The surface this nanobody covered, on an integrase from an unclassified Variovorax, was a patch of helices and neighbouring loops that mixed exposed hydrophobic side chains with charged and polar ones. Structures and outcomes alike were computed rather than measured, so every verdict on binding is a prediction from a modelled interface.

Target sequence: MDTLQARGNAPQAHDSVAVWFEPLLSERLSQAGFGTLKQLVRRINDAGMTWWYPVRGIGVRRAERVVQWLHEQQESTGMEVNLQSPRAQGRRHAP

Starting nanobody: EVQLVESGGGLVQAGGSLRLSCVASGIILDDGFMAWYRQPPGNERDWVATILGDLISYADSVKGRFTVSRDNAKNTLYLQMNSLEPEDTATYYCWDLETDIWGQGTLVTVSS

A model of the two together, with the target as the first chain:
Amino acid sequence: MDTLQARGNAPQAHDSVAVWFEPLLSERLSQAGFGTLKQLVRRINDAGMTWWYPVRGIGVRRAERVVQWLHEQQESTGMEVNLQSPRAQGRRHAP
Amino acid sequence: EVQLVESGGGLVQAGGSLRLSCVASGIILDDGFMAWYRQPPGNERDWVATILGDLISYADSVKGRFTVSRDNAKNTLYLQMNSLEPEDTATYYCWDLETDIWGQGTLVTVSS
Repeated sequence: MDTLQARGNAPQAHDSVAVWFEPLLSERLSQAGFGTLKQLVRRINDAGMTWWYPVRGIGVRRAERVVQWLHEQQESTGMEVNLQSPRAQGRRHAP
Repeated sequence: EVQLVESGGGLVQAGGSLRLSCVASGIILDDGFMAWYRQPPGNERDWVATILGDLISYADSVKGRFTVSRDNAKNTLYLQMNSLEPEDTATYYCWDLETDIWGQGTLVTVSS
């Protein structure tokens, strides 16, 4: 299988999110400042499991799927996803 | 009602091992985003490890010593802790992102 010709279909780090995600999601990601796959991965690696909080209208399930998809594309983009959690918040209490 | 219940904590000597369990009820964990945190006495809650599907990340302080795993058939998240140090003394909590529910915690005490 010639992966070079599929490379036009393979995700690249500098690709716009609009190439790879649904139009509404890509618009909301871009409005939050994550207009390329590289910017999106940087946000995820910086913010961890709360990365999606500034992205209007996405829920936790879609946020999980975005992370899973980016993880699956690591070979083509050259970018590793790292799910560090944000700092523990002392104001959250266990029941 | 949705609950996460941690167990497996206890007193162990430095260099020892413990396996913590986090059993979910009222939800199915599946391959969703979950994490382990710990709260040392008198300190804030610290992140330990995260799992989403087969993607697992560890805090630098536990990398190589702790291993996270999930058994979906038992609806349980595990934390295997090896080569325990006194600095690992803490109450350990599991957390589920989808529900934003924490467990009640299980105390781990590592004596020198």

Numbering runs sequentially along each chain, not by an antibody scheme. Each round was built on and compared with the best design so far, called the template.

Round 1 tried L55H/S57N in CDR2. L55 had rested against target H71 and L83, while S57 touched target L83 and hydrogen-bonded to its backbone and to N82. With both substitutions in place, the binder was predicted to bind worse, and the template stayed. No reliable pose emerged, so neither change could be singled out.

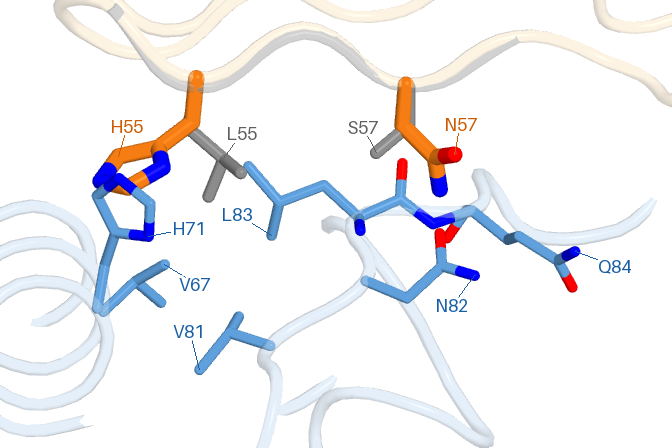
L55H/S57N on the template's pose near target H71, N82 and L83, with old side chains gray, new ones orange and target residues blue. Each close-up shows one of several predicted models, with close polar atoms joined by dashes; the text goes by what most predictions agree on, which may be fewer bonds.

Round 2 paired S57K, at that same serine, with L97G in CDR3, where the leucine had touched target V60. The variant was expected to bind less strongly and was dropped. Its placement was uncertain, but it may have lost both the serine's hydrogen bonds and the leucine's packing.

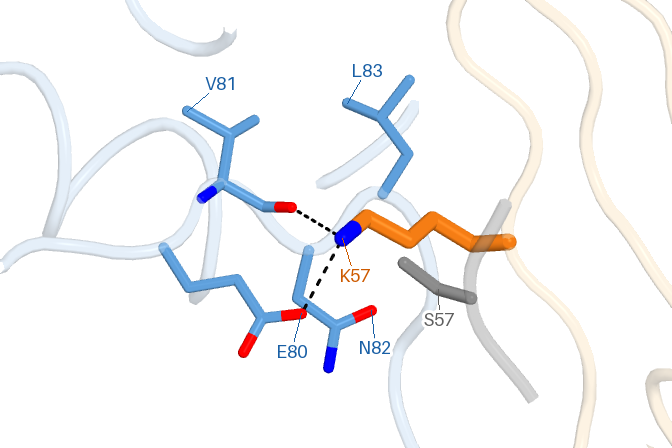
S57K beside target E80, V81, N82 and L83.

Round 3 tried F33T/L97F. F33 in CDR1 had lain against target M49, E64 and L83, with a backbone hydrogen bond to E64, while L97 reached only target V60. In the model, the pair made the nanobody bind far better, and it became the template.

F97 spread across target M49, T50, W52, Y53 and V60. T33 kept the M49 contact and the backbone bond, and added a further hydrogen bond to target E64. Elsewhere, binder Y37 left target M49, and binder S57 lost its hydrogen bond to target N82. The ring probably filled a largely hydrophobic patch better than leucine, and threonine's hydroxyl suited the glutamate, but neither substitution was tested alone.

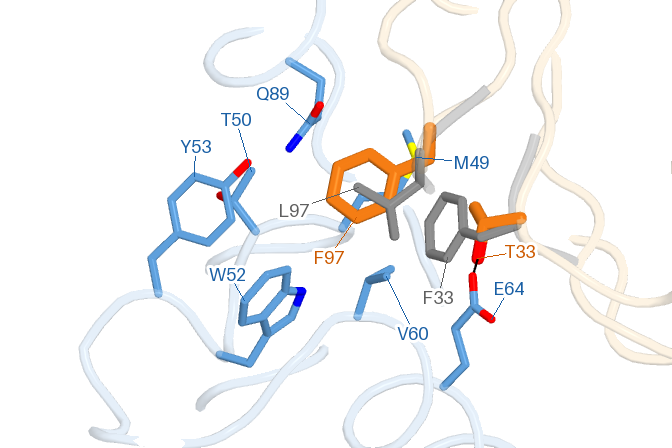
F33T/L97F among target M49, T50, W52, Y53, V60 and E64.

Round 4 made G53D in CDR2, where glycine had just grazed target Q68. Predicted binding was greatly diminished. D53 pressed against Q68, but the pose shifted: binder F97 lost target T50, and binder E98 lost its salt bridge to target R61. Making room for a side chain here apparently cost better contacts elsewhere.

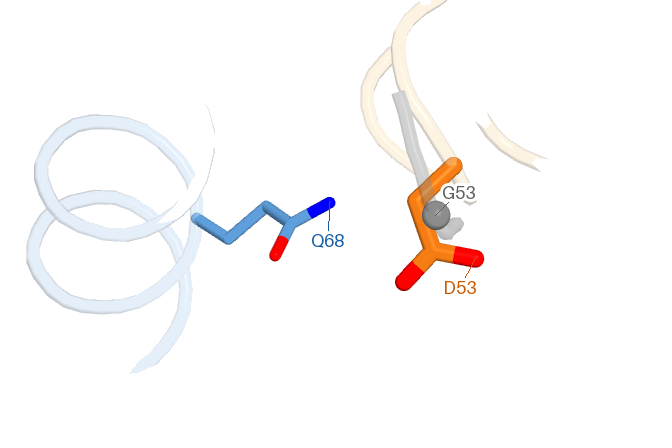
G53D next to target Q68.

Round 5 made L52I, at a CDR2 leucine nestled among target E64, V67, Q68 and L83. Computed affinity declined steeply from the template, and the variant could not be placed with confidence. Isoleucine is similarly hydrophobic but branches nearer the backbone, so shape was the likely problem.

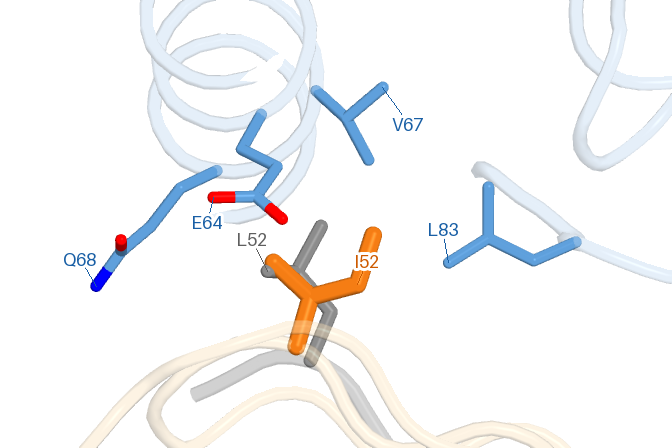
L52I among target E64, V67, Q68 and L83.

Round 6 tried D31W/D54Y. D31 in CDR1 had no consistent partner, and D54 in CDR2 only brushed target H71. The binder bearing both was predicted to stick about as well as the template, which was retained. W31 skimmed target Q68 and Y54 skimmed H71, so presumably neither ring buried enough surface to matter.

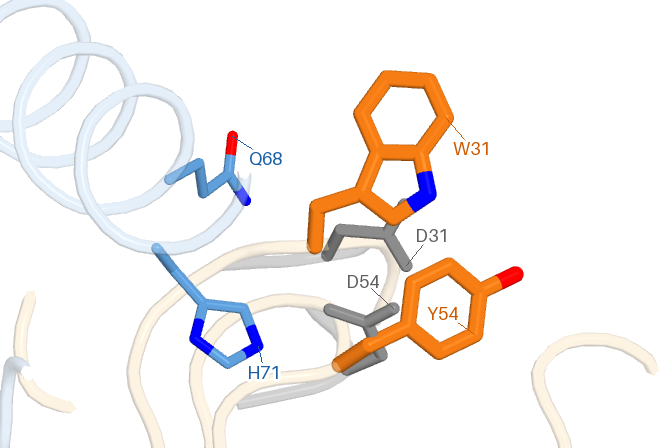
D31W/D54Y with target Q68 and H71.

Round 7 made D100E in CDR3, where the aspartate had lightly touched target H93. With it in place, modelled binding was about the same, and it was not kept. E100 found no lasting partner, although binder Y37 gained a hydrogen bond to target S85. The length of this acidic side chain seemed unimportant.

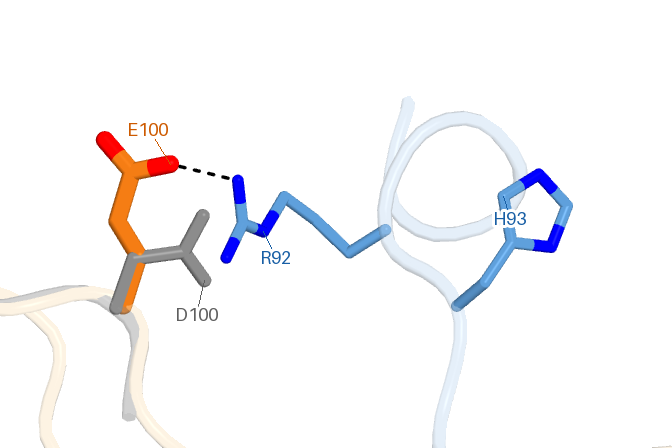
D100E near target R92 and H93.

Round 8 tried L55Q/E98Q. L55 had covered target H71, V81 and L83, while E98 in CDR3 leaned on target V60 and formed the salt bridge to R61. The variant was expected to bind much less strongly. There was no trustworthy pose, but the pair made a hydrophobic contact polar and removed the salt bridge's negative charge, and either could have been costly.

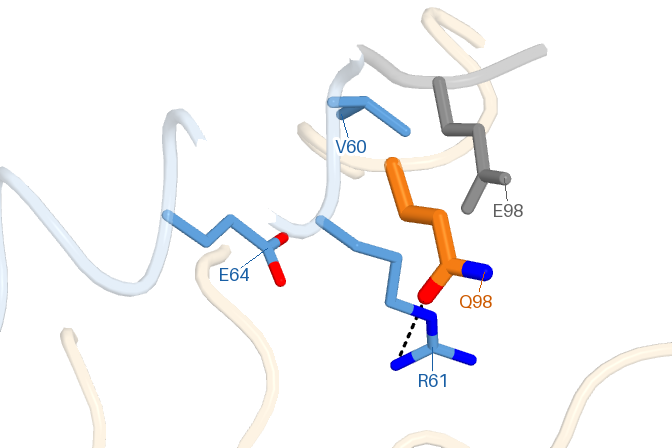
E98Q with target V60, R61 and E64.

Round 9 made D54K, at the aspartate that brushed target H71. The substitution made the nanobody bind better in the model and joined the template. K54 also only brushed H71, so contacts did not explain the gain. Since the variant with neutral tyrosine here had been no better, a longer-range effect of the positive charge was one possibility.

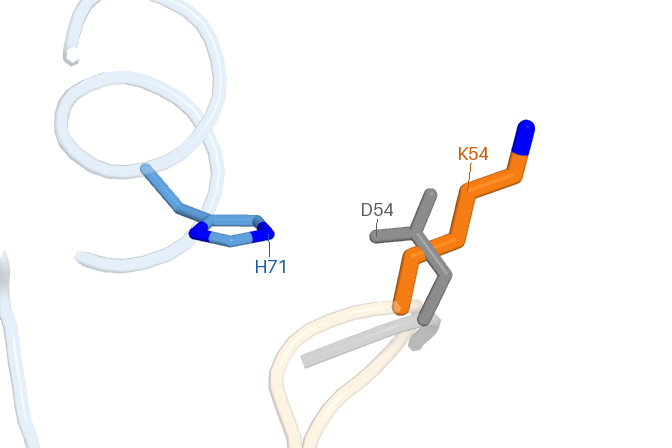
D54K beside target H71.

Round 10 tried L52F/G53R, replacing the leucine among target E64, V67, Q68 and L83 and the glycine beside Q68. Predicted binding was sharply diminished, with no dependable pose. Crowding seemed plausible, as both residues grew and both positions had already resisted smaller changes.

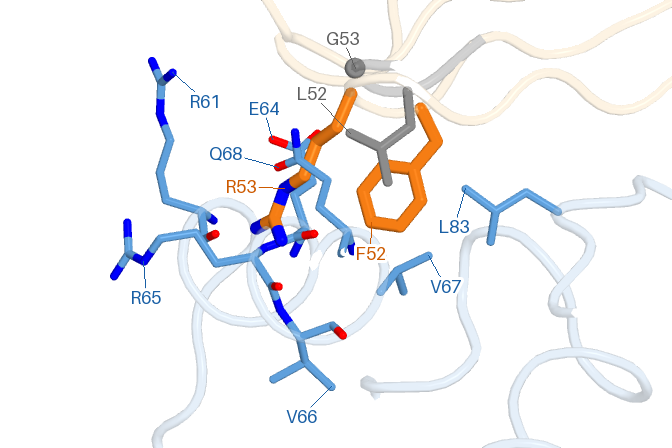
L52F/G53R on the template's pose near target E64, V67, Q68 and L83.

Round 11 made L55G, removing the side chain that lay on target H71, V81 and L83. Computed affinity fell far below the template's. The model settled on no clear pose, probably because glycine gave up the hydrophobic packing and may have loosened the loop.

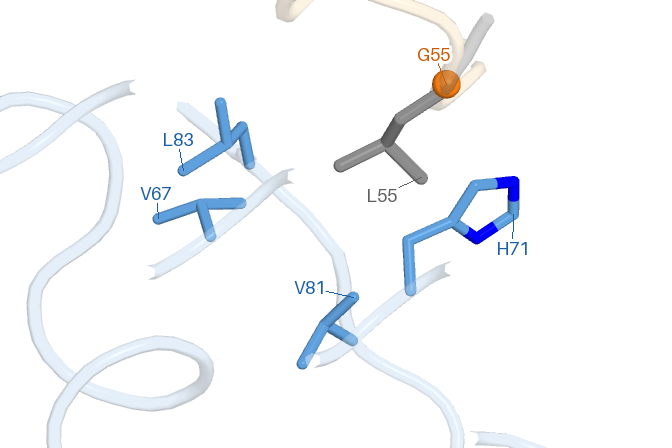
L55G on the template's pose near target H71, V81 and L83.

Round 12 tried I28T/T99R, in CDR1 and CDR3 respectively, where neither residue had consistently touched the target. This binder was predicted to stick better than the template and replaced it. T28 still had no steady partner, and R99 sat near target R61, a like charge that would normally repel it. The contacts did not account for the result, and the credit could not be divided.

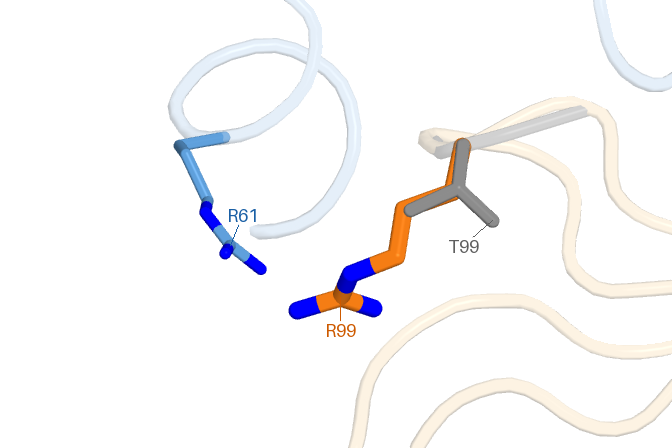
T99R near target R61.

Round 13 made T50P in the binder's CDR2, where threonine had touched target M49 and L83 and hydrogen-bonded to the L83 backbone. With proline in place, the binder was predicted to bind far worse. No convincing pose was found. Proline lacks the hydroxyl and constrains the backbone, so it probably removed the bond and distorted its surroundings.

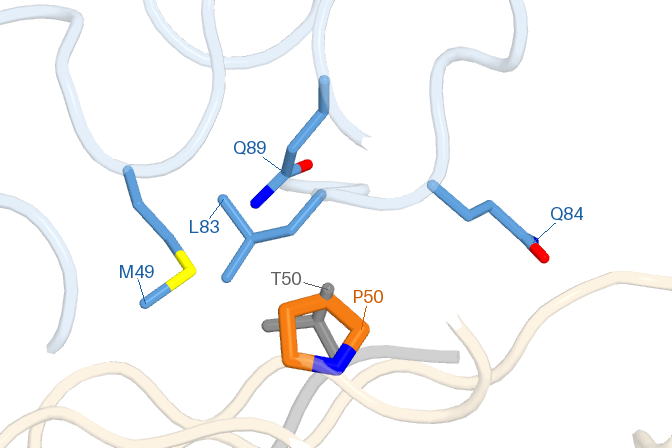
Binder T50P with target M49, L83, Q84 and Q89.

Round 14 tried G32D/L52V. G32 in CDR1 had grazed target E64, and L52 sat among target E64, V67, Q68 and L83. The variant was expected to bind much less strongly, and its pose was unresolved. Valine shares isoleucine's early branching, and the aspartate may have been repelled by E64, so either could have contributed.

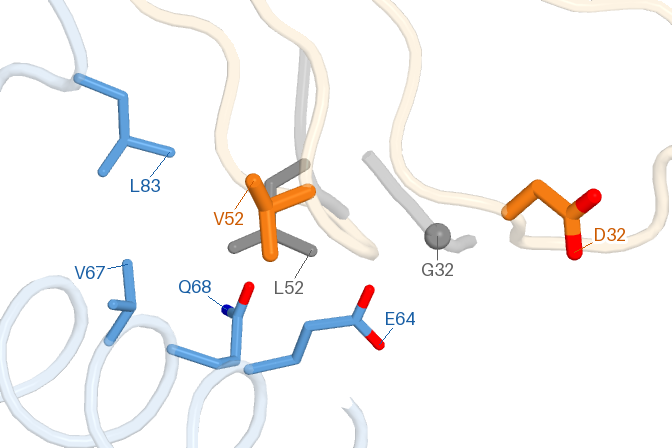
G32D/L52V among target E64, V67, Q68 and L83.

Round 15 made L55Y, where the leucine now contacted target H71 and V81. In the model it made the nanobody bind far worse, leaving no reliable contacts to inspect. Together with glycine and the paired histidine and glutamine substitutions, this suggested a preference for a medium-sized aliphatic side chain.

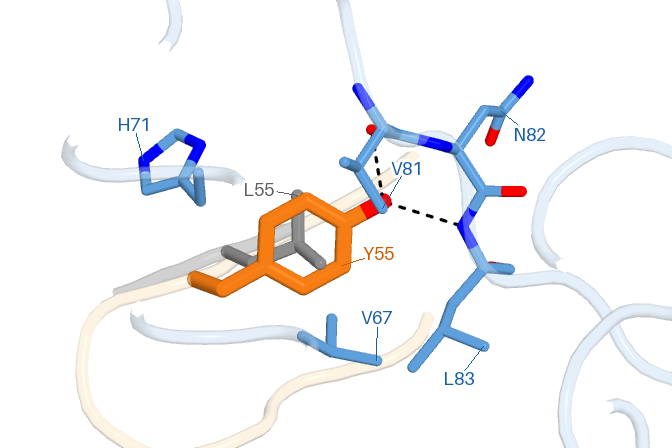
L55Y on the template's pose near target H71, V81 and L83.

Round 16 tried G32L/F97Y, changing the glycine near target E64 and the ring spanning target M49, T50, W52, Y53 and V60. Predicted binding was greatly diminished. L32 made no stable contact. Y97 still touched target M49 and V60 and hydrogen-bonded to W52 and the M49 backbone, but no longer packed against target T50, W52 or Y53. The new bonds probably did not repay the lost packing, though L32 may also have hurt.

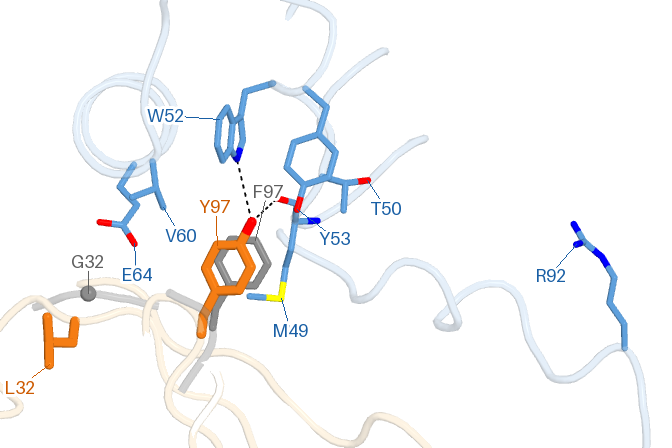
G32L/F97Y with target M49, T50, W52, Y53, V60 and E64.

The best design overall was the round 12 template, carrying I28T/F33T/D54K/L97F/T99R, and it was predicted to bind far better than the start.

Final sequence: EVQLVESGGGLVQAGGSLRLSCVASGITLDDGTMAWYRQPPGNERDWVATILGKLISYADSVKGRFTVSRDNAKNTLYLQMNSLEPEDTATYYCWDFERDIWGQGTLVTVSS

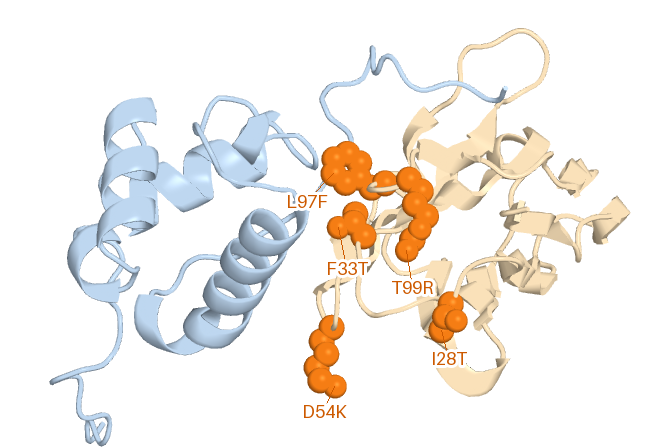
The whole final complex, with the target pale blue, the binder pale orange and side chains that differ from the start as orange spheres.

For this target, the predictions favored closely fitted hydrophobic side chains supported by polar contacts. On the binder, that meant phenylalanine at 97 over the target patch around W52 and Y53, together with threonine at 33 bonding to target E64. It also meant leucine at 52 against target V67 and L83, leucine at 55 against target H71 and V81, and glycine at 53.

Small hydroxyl residues at binder 50 and 57 held the target L83 backbone, and binder D30 and E98 formed salt bridges with target R61, though of these only 50 was tested alone. Binder Y37, R45, W47, W95 and W102 contacted the target's loops but were never varied. At the rim, the predictions favored K54 and the T28/R99 pair for unclear reasons, and were indifferent to aromatics at 31 and 54 together. They argued against reshaping either leucine, putting proline at 50 or enlarging 53, and, less certainly, against enlarging 32, neutralizing 98 or adding a hydroxyl to the ring at 97.